The target was a HEPN domain-containing protein from Candidatus Bathyarchaeota archaeon.

Target sequence: MSVSVAMHEIEAIEGLLSPYVYYSYEAERVLAALRELKDALNKMDKHRIRQVMEGLSNIESMAAPYRGYDFVEEALEHSKRLLDELRKIVEV

Starting nanobody (VHH), numbered sequentially along the chain: QVQLVETGGGLVQPGGSLRLSCTASGFVYDDYTSNWVRQAPGKGLEWLSGINAKFNVRYYADSVKGRFTISRDNAKNTLYLQMNSLQPDDTAVYFCAKWTTPGDSLTGFIGQWIWGQGTQVTVSS

Predicted starting complex, target first:
Amino acid sequence: MSVSVAMHEIEAIEGLLSPYVYYSYEAERVLAALRELKDALNKMDKHRIRQVMEGLSNIESMAAPYRGYDFVEEALEHSKRLLDELRKIVEV
Amino acid sequence: QVQLVETGGGLVQPGGSLRLSCTASGFVYDDYTSNWVRQAPGKGLEWLSGINAKFNVRYYADSVKGRFTISRDNAKNTLYLQMNSLQPDDTAVYFCAKWTTPGDSLTGFIGQWIWGQGTQVTVSS
Repeated sequence: MSVSVAMHEIEAIEGLLSPYVYYSYEAERVLAALRELKDALNKMDKHRIRQVMEGLSNIESMAAPYRGYDFVEEALEHSKRLLDELRKIVEV
Repeated sequence: QVQLVETGGGLVQPGGSLRLSCTASGFVYDDYTSNWVRQAPGKGLEWLSGINAKFNVRYYADSVKGRFTISRDNAKNTLYLQMNSLQPDDTAVYFCAKWTTPGDSLTGFIGQWIWGQGTQVTVSS
């Protein structure tokens, strides 16, 4: 259940950011981290999941120049839900 | 260690122009956006403009679009902000800022903002 919900949130963020991968290195790096996270979730590698969670907690700060754009705000909401699900996954 | 130093601020009359410079030292090449940010007296940070070196893509806040121009001189490792048609509301401390990561980071977005110390711009008669 939590892994399925986490995958849903990841895919939502990917859909919002993928159009910008050729305009924003920041978007490219977030998408790369999400690929690593999906791999870690498939293997249940909690160590790698925790590493990506640390980066995700900084994503709002990284997005500061772009706050106010609807797709950015939506992606940030998905990232907050994603972090909540990842915490449940690594606690077990 | 990356250090950012802003220069070019000063006192200017309404309608005037200034060019700000931000010189990076200790620079490790990465492709994160370099930005200009200002803080007016008693106000929060306003992100004005940025340039992405990898894609050469620029952004501008609506408040400065058409009046301010961001540019970069790669040979001098220097970021510029040309400010035209300055008005009293442009009075602020102007900073350059850049997102960076540790060289040994396992993810590309574990990092922090690096800030210069700022340069004062005052637009007054």

All structures and binding outcomes here were predicted by a model, and none was measured.

The first candidate carried Thr33→Pro in CDR1 and Gly108→Leu in CDR3, and the model judged it less likely to bind than the start. Thr33 had hydrogen-bonded to target Glu26 through both backbone and side chain, while Gly108 had only grazed target Arg29. The variant could not be placed reliably. Proline lacks both the hydroxyl and the backbone NH of threonine, which could explain the loss, though the bulk of Leu108 may also have mattered.

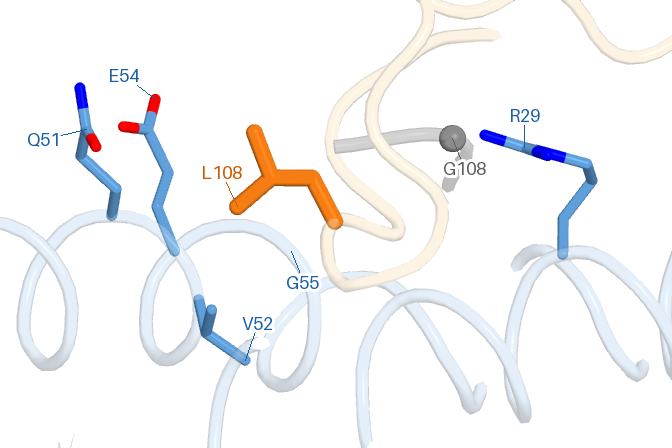
Gly108→Leu laid onto the earlier pose near target Arg29, Val52 and Gly55, with the old residue gray, the new one orange and the target's residues blue. Each close-up shows one of several predicted models, with close polar atoms joined by dashes; only those that persist from model to model count as bonds in the text.

Trp99→Arg, alone in CDR3, made predicted binding far less likely. The tryptophan had rested against target Ser61 and Met62, and no dependable pose emerged without it. A flexible, charged side chain was probably a poor substitute for a broad ring against methionine.

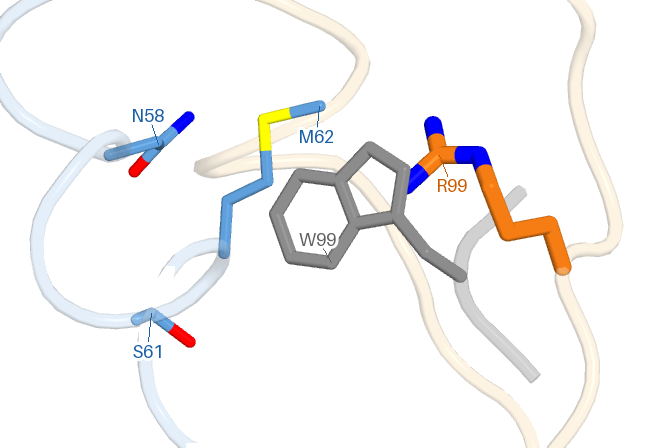
Trp99→Arg laid onto the earlier pose, beside target Asn58, Ser61 and Met62.

With Gly108→Gln and Trp113→Tyr, the nanobody was less likely to bind, by the model. Trp113 had donated a hydrogen bond to the backbone of target Ser61 and covered Met62 and Pro65, whereas Gly108 had made little contact. Tyrosine may have been unable to span the same site, but the new pose was uncertain and the mutations were not separated.

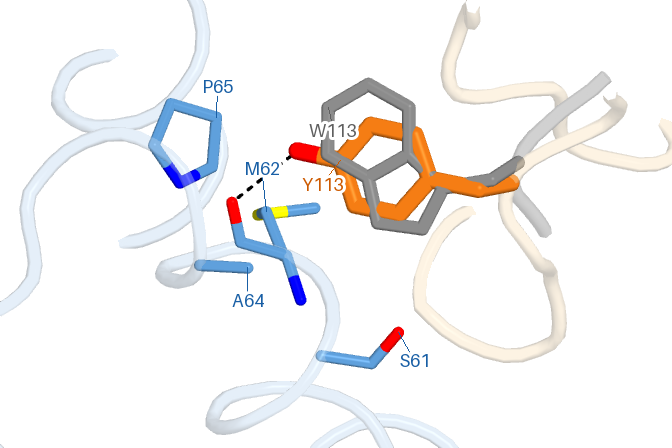
Trp113→Tyr with target Ser61, Met62, Ala64 and Pro65.

Gly108→Asp left the predicted chance of binding about the same. The aspartate formed a salt bridge with target Arg29, while the neighbouring binder residue Thr107 lost its contact with target Val52. Gain and loss may have cancelled, and the mutation was not kept.

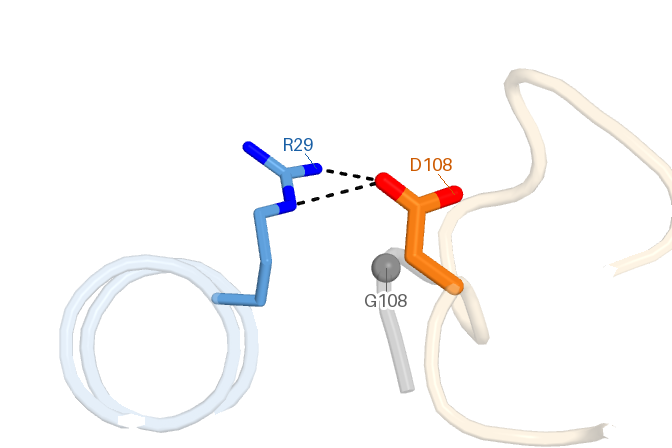
Gly108→Asp beside target Arg29.

A candidate combining Asp31→Val, Phe55→Ile and Ile110→Leu was modelled as about as likely to bind as the start. Position 31 let go of target Tyr25, and position 55 of target Tyr22, Tyr23 and Ser24. Leu110 retained the contact with target Gly55 and added Glu54. The pose shifted, drawing binder Tyr32 off target Tyr25, Glu26 and Met62, but bringing binder Thr33, Trp47 and Tyr59 against target Tyr25, Tyr66 and Tyr23, respectively. This apparently even trade was not carried forward.

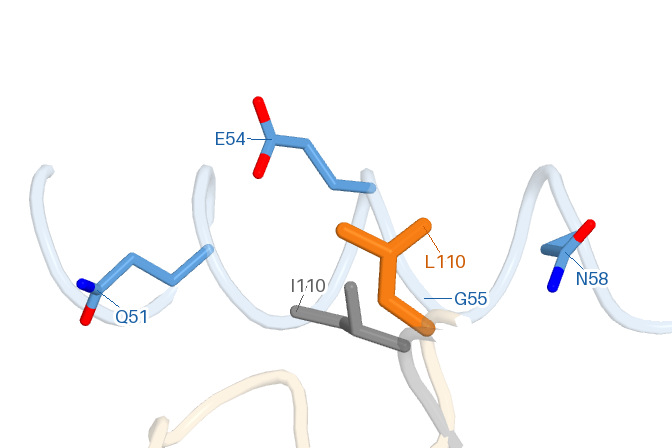
Ile110→Leu with target Gln51, Glu54, Gly55 and Asn58.

Pairing Tyr32→Phe with Trp99→Arg made binding far less likely in the model. Tyr32 had lain against target Tyr25, Glu26, Arg29 and Met62, and the variant had no reliable pose. Since Arg99 alone had caused a large drop, this said little about removing the tyrosine's hydroxyl.

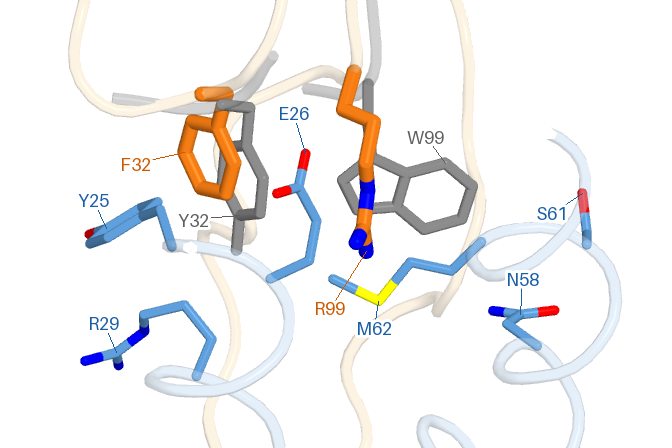
Trp99→Arg and Tyr32→Phe laid onto the earlier pose, near target Tyr25, Glu26, Ser61 and Met62.

Asn35→Asp with Asn52→Gln lowered the predicted likelihood of binding. Both asparagines had made only glancing contact, Asn35 with target Pro65 and Asn52 with target Ser24, Tyr25 and Glu26. These contacts did not explain the result, and the new side chains could not be located with confidence.

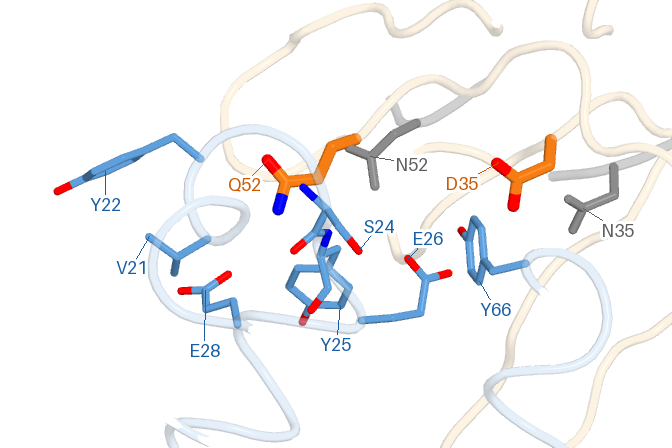
Asn52→Gln and Asn35→Asp with target Ser24, Tyr25, Glu26 and Tyr66.

The candidate with Asp31→Arg, Thr33→Asn and Tyr59→Ile was more likely to bind, by the model, and became the best design so far. Arg31 stayed against target Tyr25 and added a hydrogen bond to it. Asn33 bonded to the backbone of target Tyr23 in place of Glu26, and position 59 moved from target Pro65 to Tyr23, whose ring could suit a nonpolar isoleucine. In the binder's framework, Trp47 exchanged target Ala64 and Pro65 for Tyr66 and Tyr69. Fuller engagement of the target's tyrosines may have helped, but no single mutation could be credited. All three were carried forward.

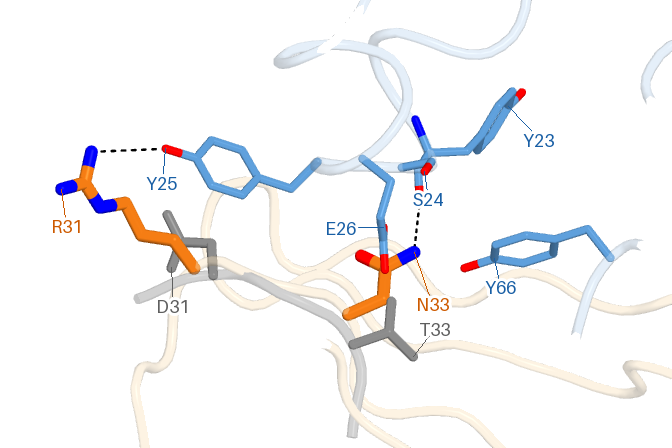
Thr33→Asn and Asp31→Arg with target Tyr23, Ser24, Tyr25 and Glu26.

Adding Tyr32→His, Asn33→Pro and Asp104→Ile gave a candidate that the model found far less likely to bind. Tyr32 had contacted target Tyr25, Glu26 and Arg29, Asn33 had bonded to the target's Tyr23 backbone, and Asp104 had brushed target Tyr25. No trustworthy pose remained. Proline's inability to donate a hydrogen bond was one possible cause, and the smaller ring at position 32 another.

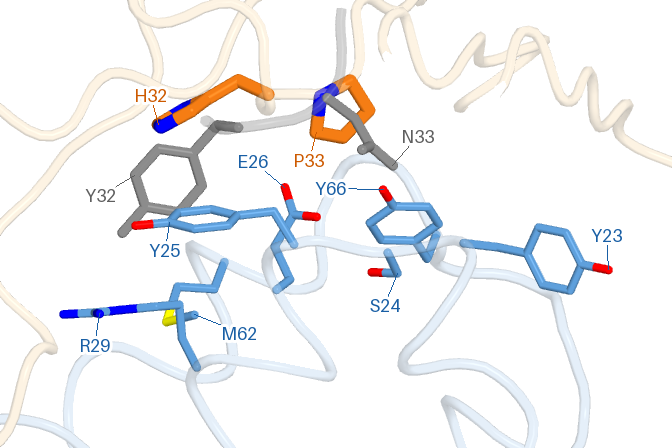
Tyr32→His and Asn33→Pro with target Tyr23, Tyr25, Glu26 and Arg29.

After Arg31→Tyr, Asn33→Asp and Trp113→Phe, predicted binding was far less likely. The original residues had all made hydrogen bonds to the target: Arg31 to Tyr25, Asn33 to the Tyr23 backbone, and Trp113 to the backbone of Ser61 and Met62. Aspartate and phenylalanine side chains cannot donate to backbone carbonyls, a plausible cost, although the pose was too uncertain to confirm it.

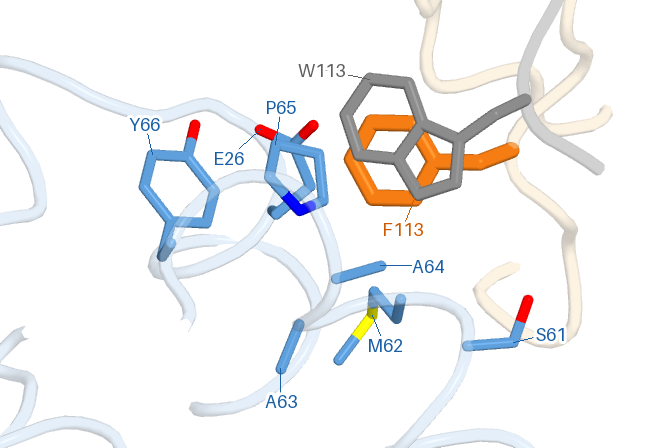
Trp113→Phe with target Ser61, Met62, Pro65 and Tyr66.

Tyr32→Ile, Asp104→Tyr and Ser105→Gln together left the nanobody less likely to bind, according to the model. Ile32 kept target Tyr25 but lost Glu26 and Arg29. Neither Tyr104 nor Gln105 held a lasting contact, so the bond from Ser105's backbone to target Arg29 disappeared. Binder Arg31 also stopped lying against target Tyr25. Losses in either loop could have been responsible.

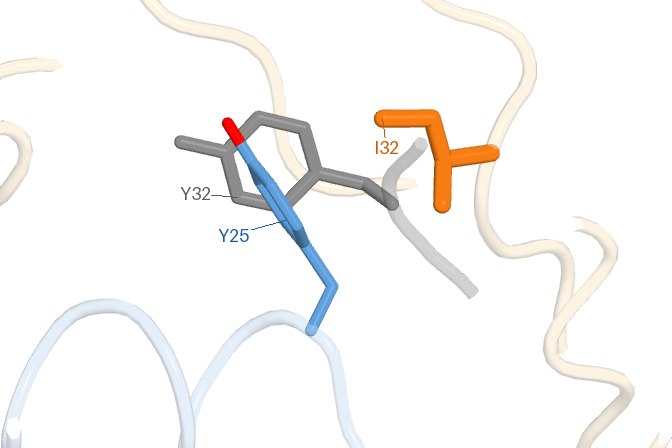
Tyr32→Ile beside target Tyr25, with the old binder laid onto the new pose.

The single mutation Phe109→His made the nanobody far less likely to bind in the prediction. Phe109 had occupied a largely nonpolar patch formed by target Val30, Ala33, Gly55, Leu56 and Met62. The model could not settle on a pose with histidine, whose smaller, polar ring probably suited that patch poorly.

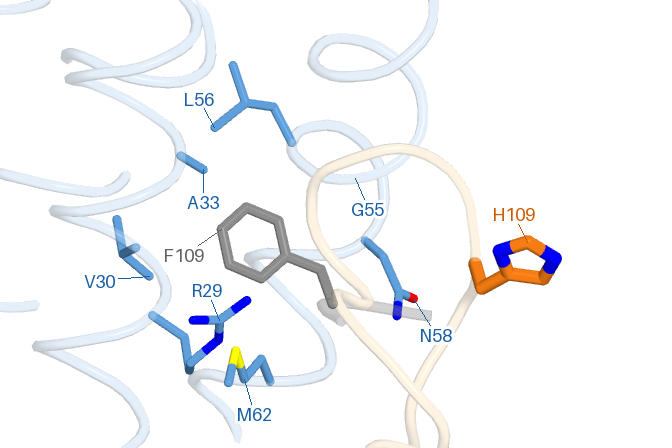
Phe109→His laid onto the earlier pose, among target Val30, Ala33, Gly55, Leu56 and Met62.

Asn52→Arg in CDR2 raised the modelled likelihood of binding and gave a new best design so far. Asparagine had only skimmed target Tyr23, Ser24 and Tyr25. Arginine lay along them, hydrogen-bonded to the backbone of target Val21 and formed a salt bridge with target Glu28. Binder Asn33 also gained a bond to the target's Tyr25 backbone, and binder Ile59 reached target Tyr20. Length combined with positive charge probably explained the gain, a combination the earlier glutamine had lacked.

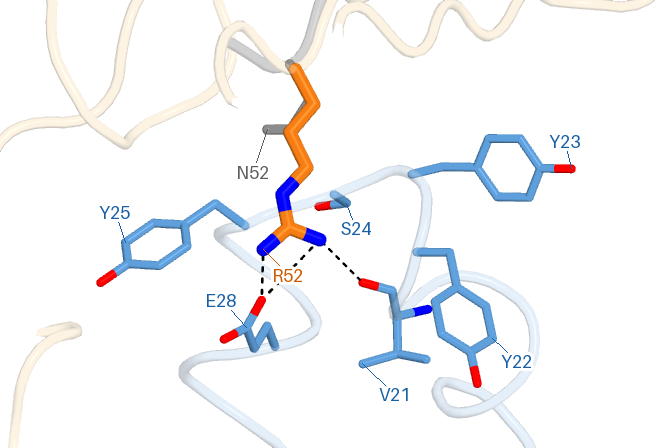
Asn52→Arg with target Val21, Tyr23, Ser24, Tyr25 and Glu28.

A candidate bearing Tyr32→Met, Ile59→Tyr and Trp113→Glu was far less likely to bind, by the model. Tyr32 had touched target Tyr25, Glu26 and Arg29, Ile59 had touched target Tyr20 and Tyr23, and Trp113 had covered target Met62, Pro65 and Tyr66. Putting a carboxylate on that mostly nonpolar surface was a likely cost, but with several mutations and no credible pose the cause stayed open.

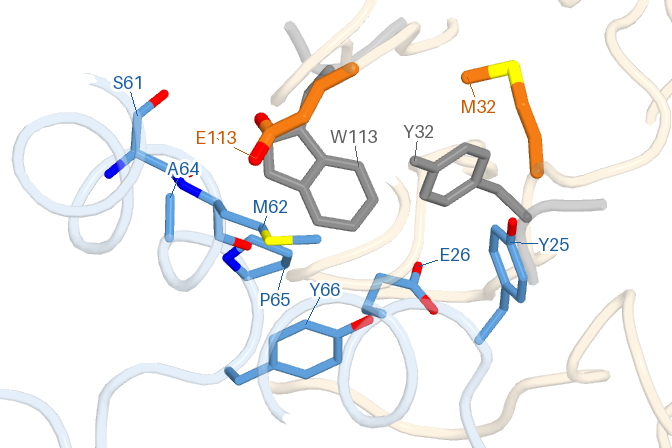
Trp113→Glu and Tyr32→Met laid onto the earlier pose, near target Tyr25, Met62, Pro65 and Tyr66.

With Asn33→Thr and Gly103→Asn, predicted binding became far more likely, and both mutations entered the best design so far. Threonine, the starting residue at position 33, kept the hydrogen bonds to the backbone of target Tyr23 and Tyr25 while shedding asparagine's contacts with Ser24 and Glu26. Asn103 just reached target Tyr25, where glycine had made no stable contact. Binder Trp99 traded target Ser61 for Tyr25 and Glu26, and binder Leu45 met target Pro65. The gain may have come from this wider repacking, and neither mutation was tested alone.

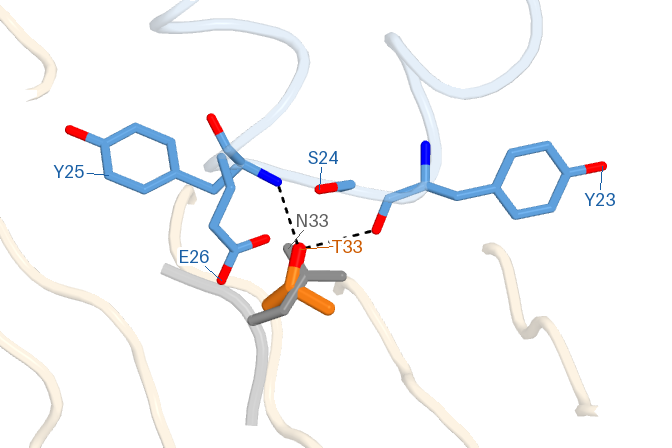
Asn33→Thr with target Tyr23, Ser24, Tyr25 and Glu26.

Asn35→Leu, Val57→Leu and Phe109→Tyr produced a candidate modelled as far less likely to bind. Both leucines gained contact, Leu35 with target Pro65 and Tyr66, and Leu57 with target Tyr22 as well as Tyr23. Tyr109, however, left the nonpolar patch and made hydrogen bonds to target Asn58 and, through its own backbone, Arg29. As with histidine, a more polar ring seemed unwelcome in the patch, though the leucines may have contributed.

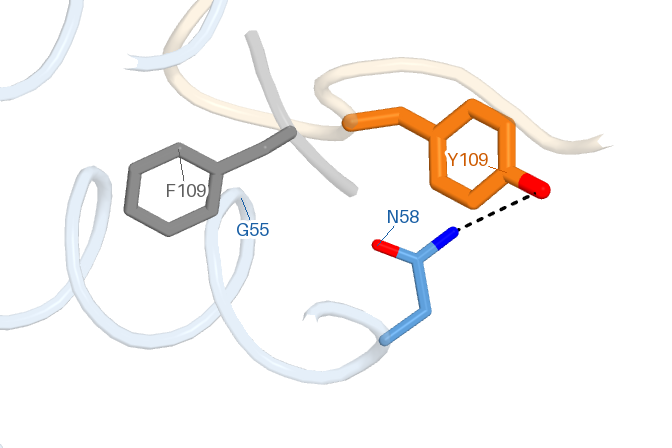
Phe109→Tyr near target Gly55 and Asn58, with the old binder laid onto the new pose.

Combining Ile59→Tyr, Phe109→Ser and Trp113→Asp sharply reduced the computed chance of binding. Both Phe109 and Trp113 had lain against target Met62 and the surfaces flanking it, and small polar replacements presumably left these uncovered. Tyr59 may also have disturbed the contact with target Tyr20 and Tyr23, but the model offered no firm pose.

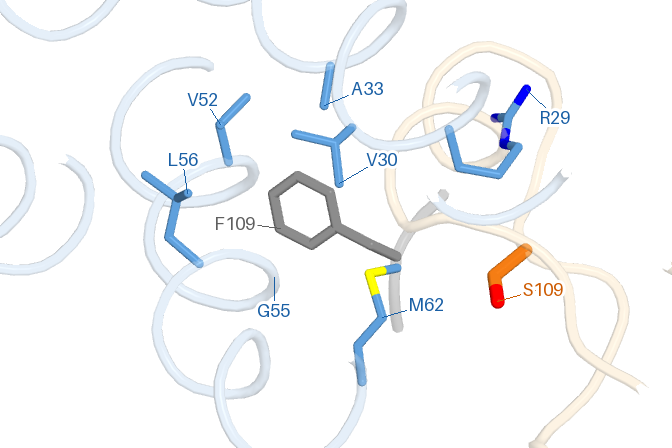
Phe109→Ser laid onto the earlier pose, among target Val30, Ala33, Leu56 and Met62.

Tyr32→Ile on its own left binding about as likely as before, by the model, and was not kept. By this stage Tyr32 rested only on target Tyr25, and isoleucine did the same, suggesting that this contact did not require an aromatic ring.

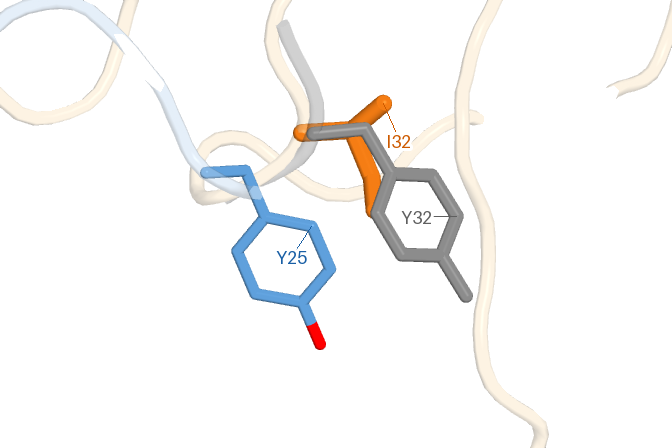
Tyr32→Ile beside target Tyr25.

The candidate with Arg31→Val and Thr33→Glu was predicted to be far less likely to bind. Val31 lost touch with target Tyr25. Glu33 leaned on that tyrosine but made none of threonine's hydrogen bonds to the target backbone, probably because a carboxylate cannot donate them. Binder Tyr32 and Trp47 also released target Tyr25 and Tyr69, respectively. Gains elsewhere, including a salt bridge from binder Lys54 to target Glu28, evidently did not compensate.

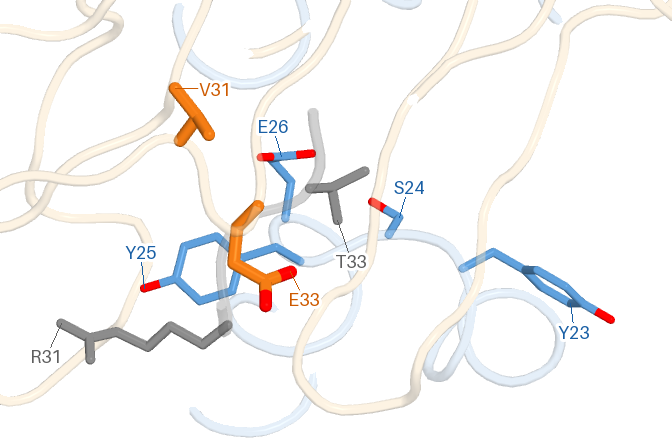
Thr33→Glu and Arg31→Val with target Tyr23, Ser24, Tyr25 and Glu26.

The best design overall carried Asp31→Arg, Asn52→Arg, Tyr59→Ile and Gly103→Asn, with threonine restored at position 33. By the model it was far more likely to bind than the start, and its interface was predicted with confidence.

Final sequence: QVQLVETGGGLVQPGGSLRLSCTASGFVYDRYTSNWVRQAPGKGLEWLSGIRAKFNVRIYADSVKGRFTISRDNAKNTLYLQMNSLQPDDTAVYFCAKWTTPNDSLTGFIGQWIWGQGTQVTVSS

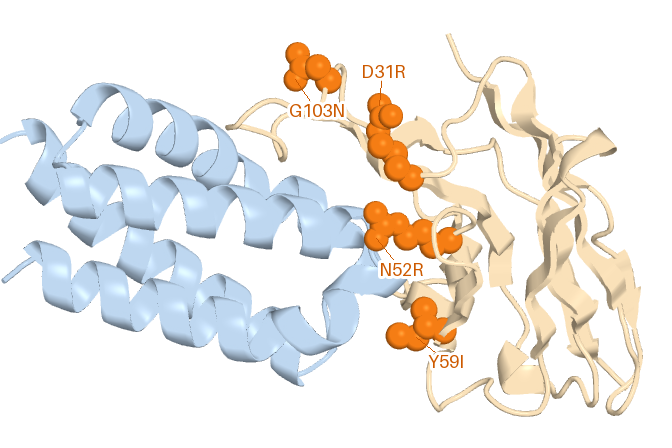
The final complex, with the target pale blue, the binder pale orange and the side chains that differ from the start as orange spheres.

Against this target, the predictions favored large, mostly nonpolar rings in the binder's CDR3. Phe109 filled the patch around target Val30, Ala33 and Leu56, and Trp99 lay on target Tyr25, Glu26 and Met62, with single mutations supporting the importance of both. Trp113 covered target Met62, Pro65 and Tyr66 while bonding to the nearby backbone, although it was only ever replaced alongside other residues. Binder framework residues Val37, Leu45, Trp47 and Trp115 extended the interface around target Pro65.

Along the target's tyrosine-rich stretch from Tyr20 to Glu28, the predictions favored hydrogen-bond donors able to reach the backbone. The clearest was binder Arg52, which also paired with target Glu28. The binder's compact Thr33, its long Arg31 on target Tyr25, its nonpolar Ile59 on target Tyr20 and Tyr23, and its Asn103 were supported only in combinations. Binder position 32 tolerated isoleucine, and an added salt bridge from position 108 brought no predicted benefit. The model disfavored arginine at binder position 99, more polar residues at 109, and combinations that removed Trp113 or put proline or an acidic side chain at 33.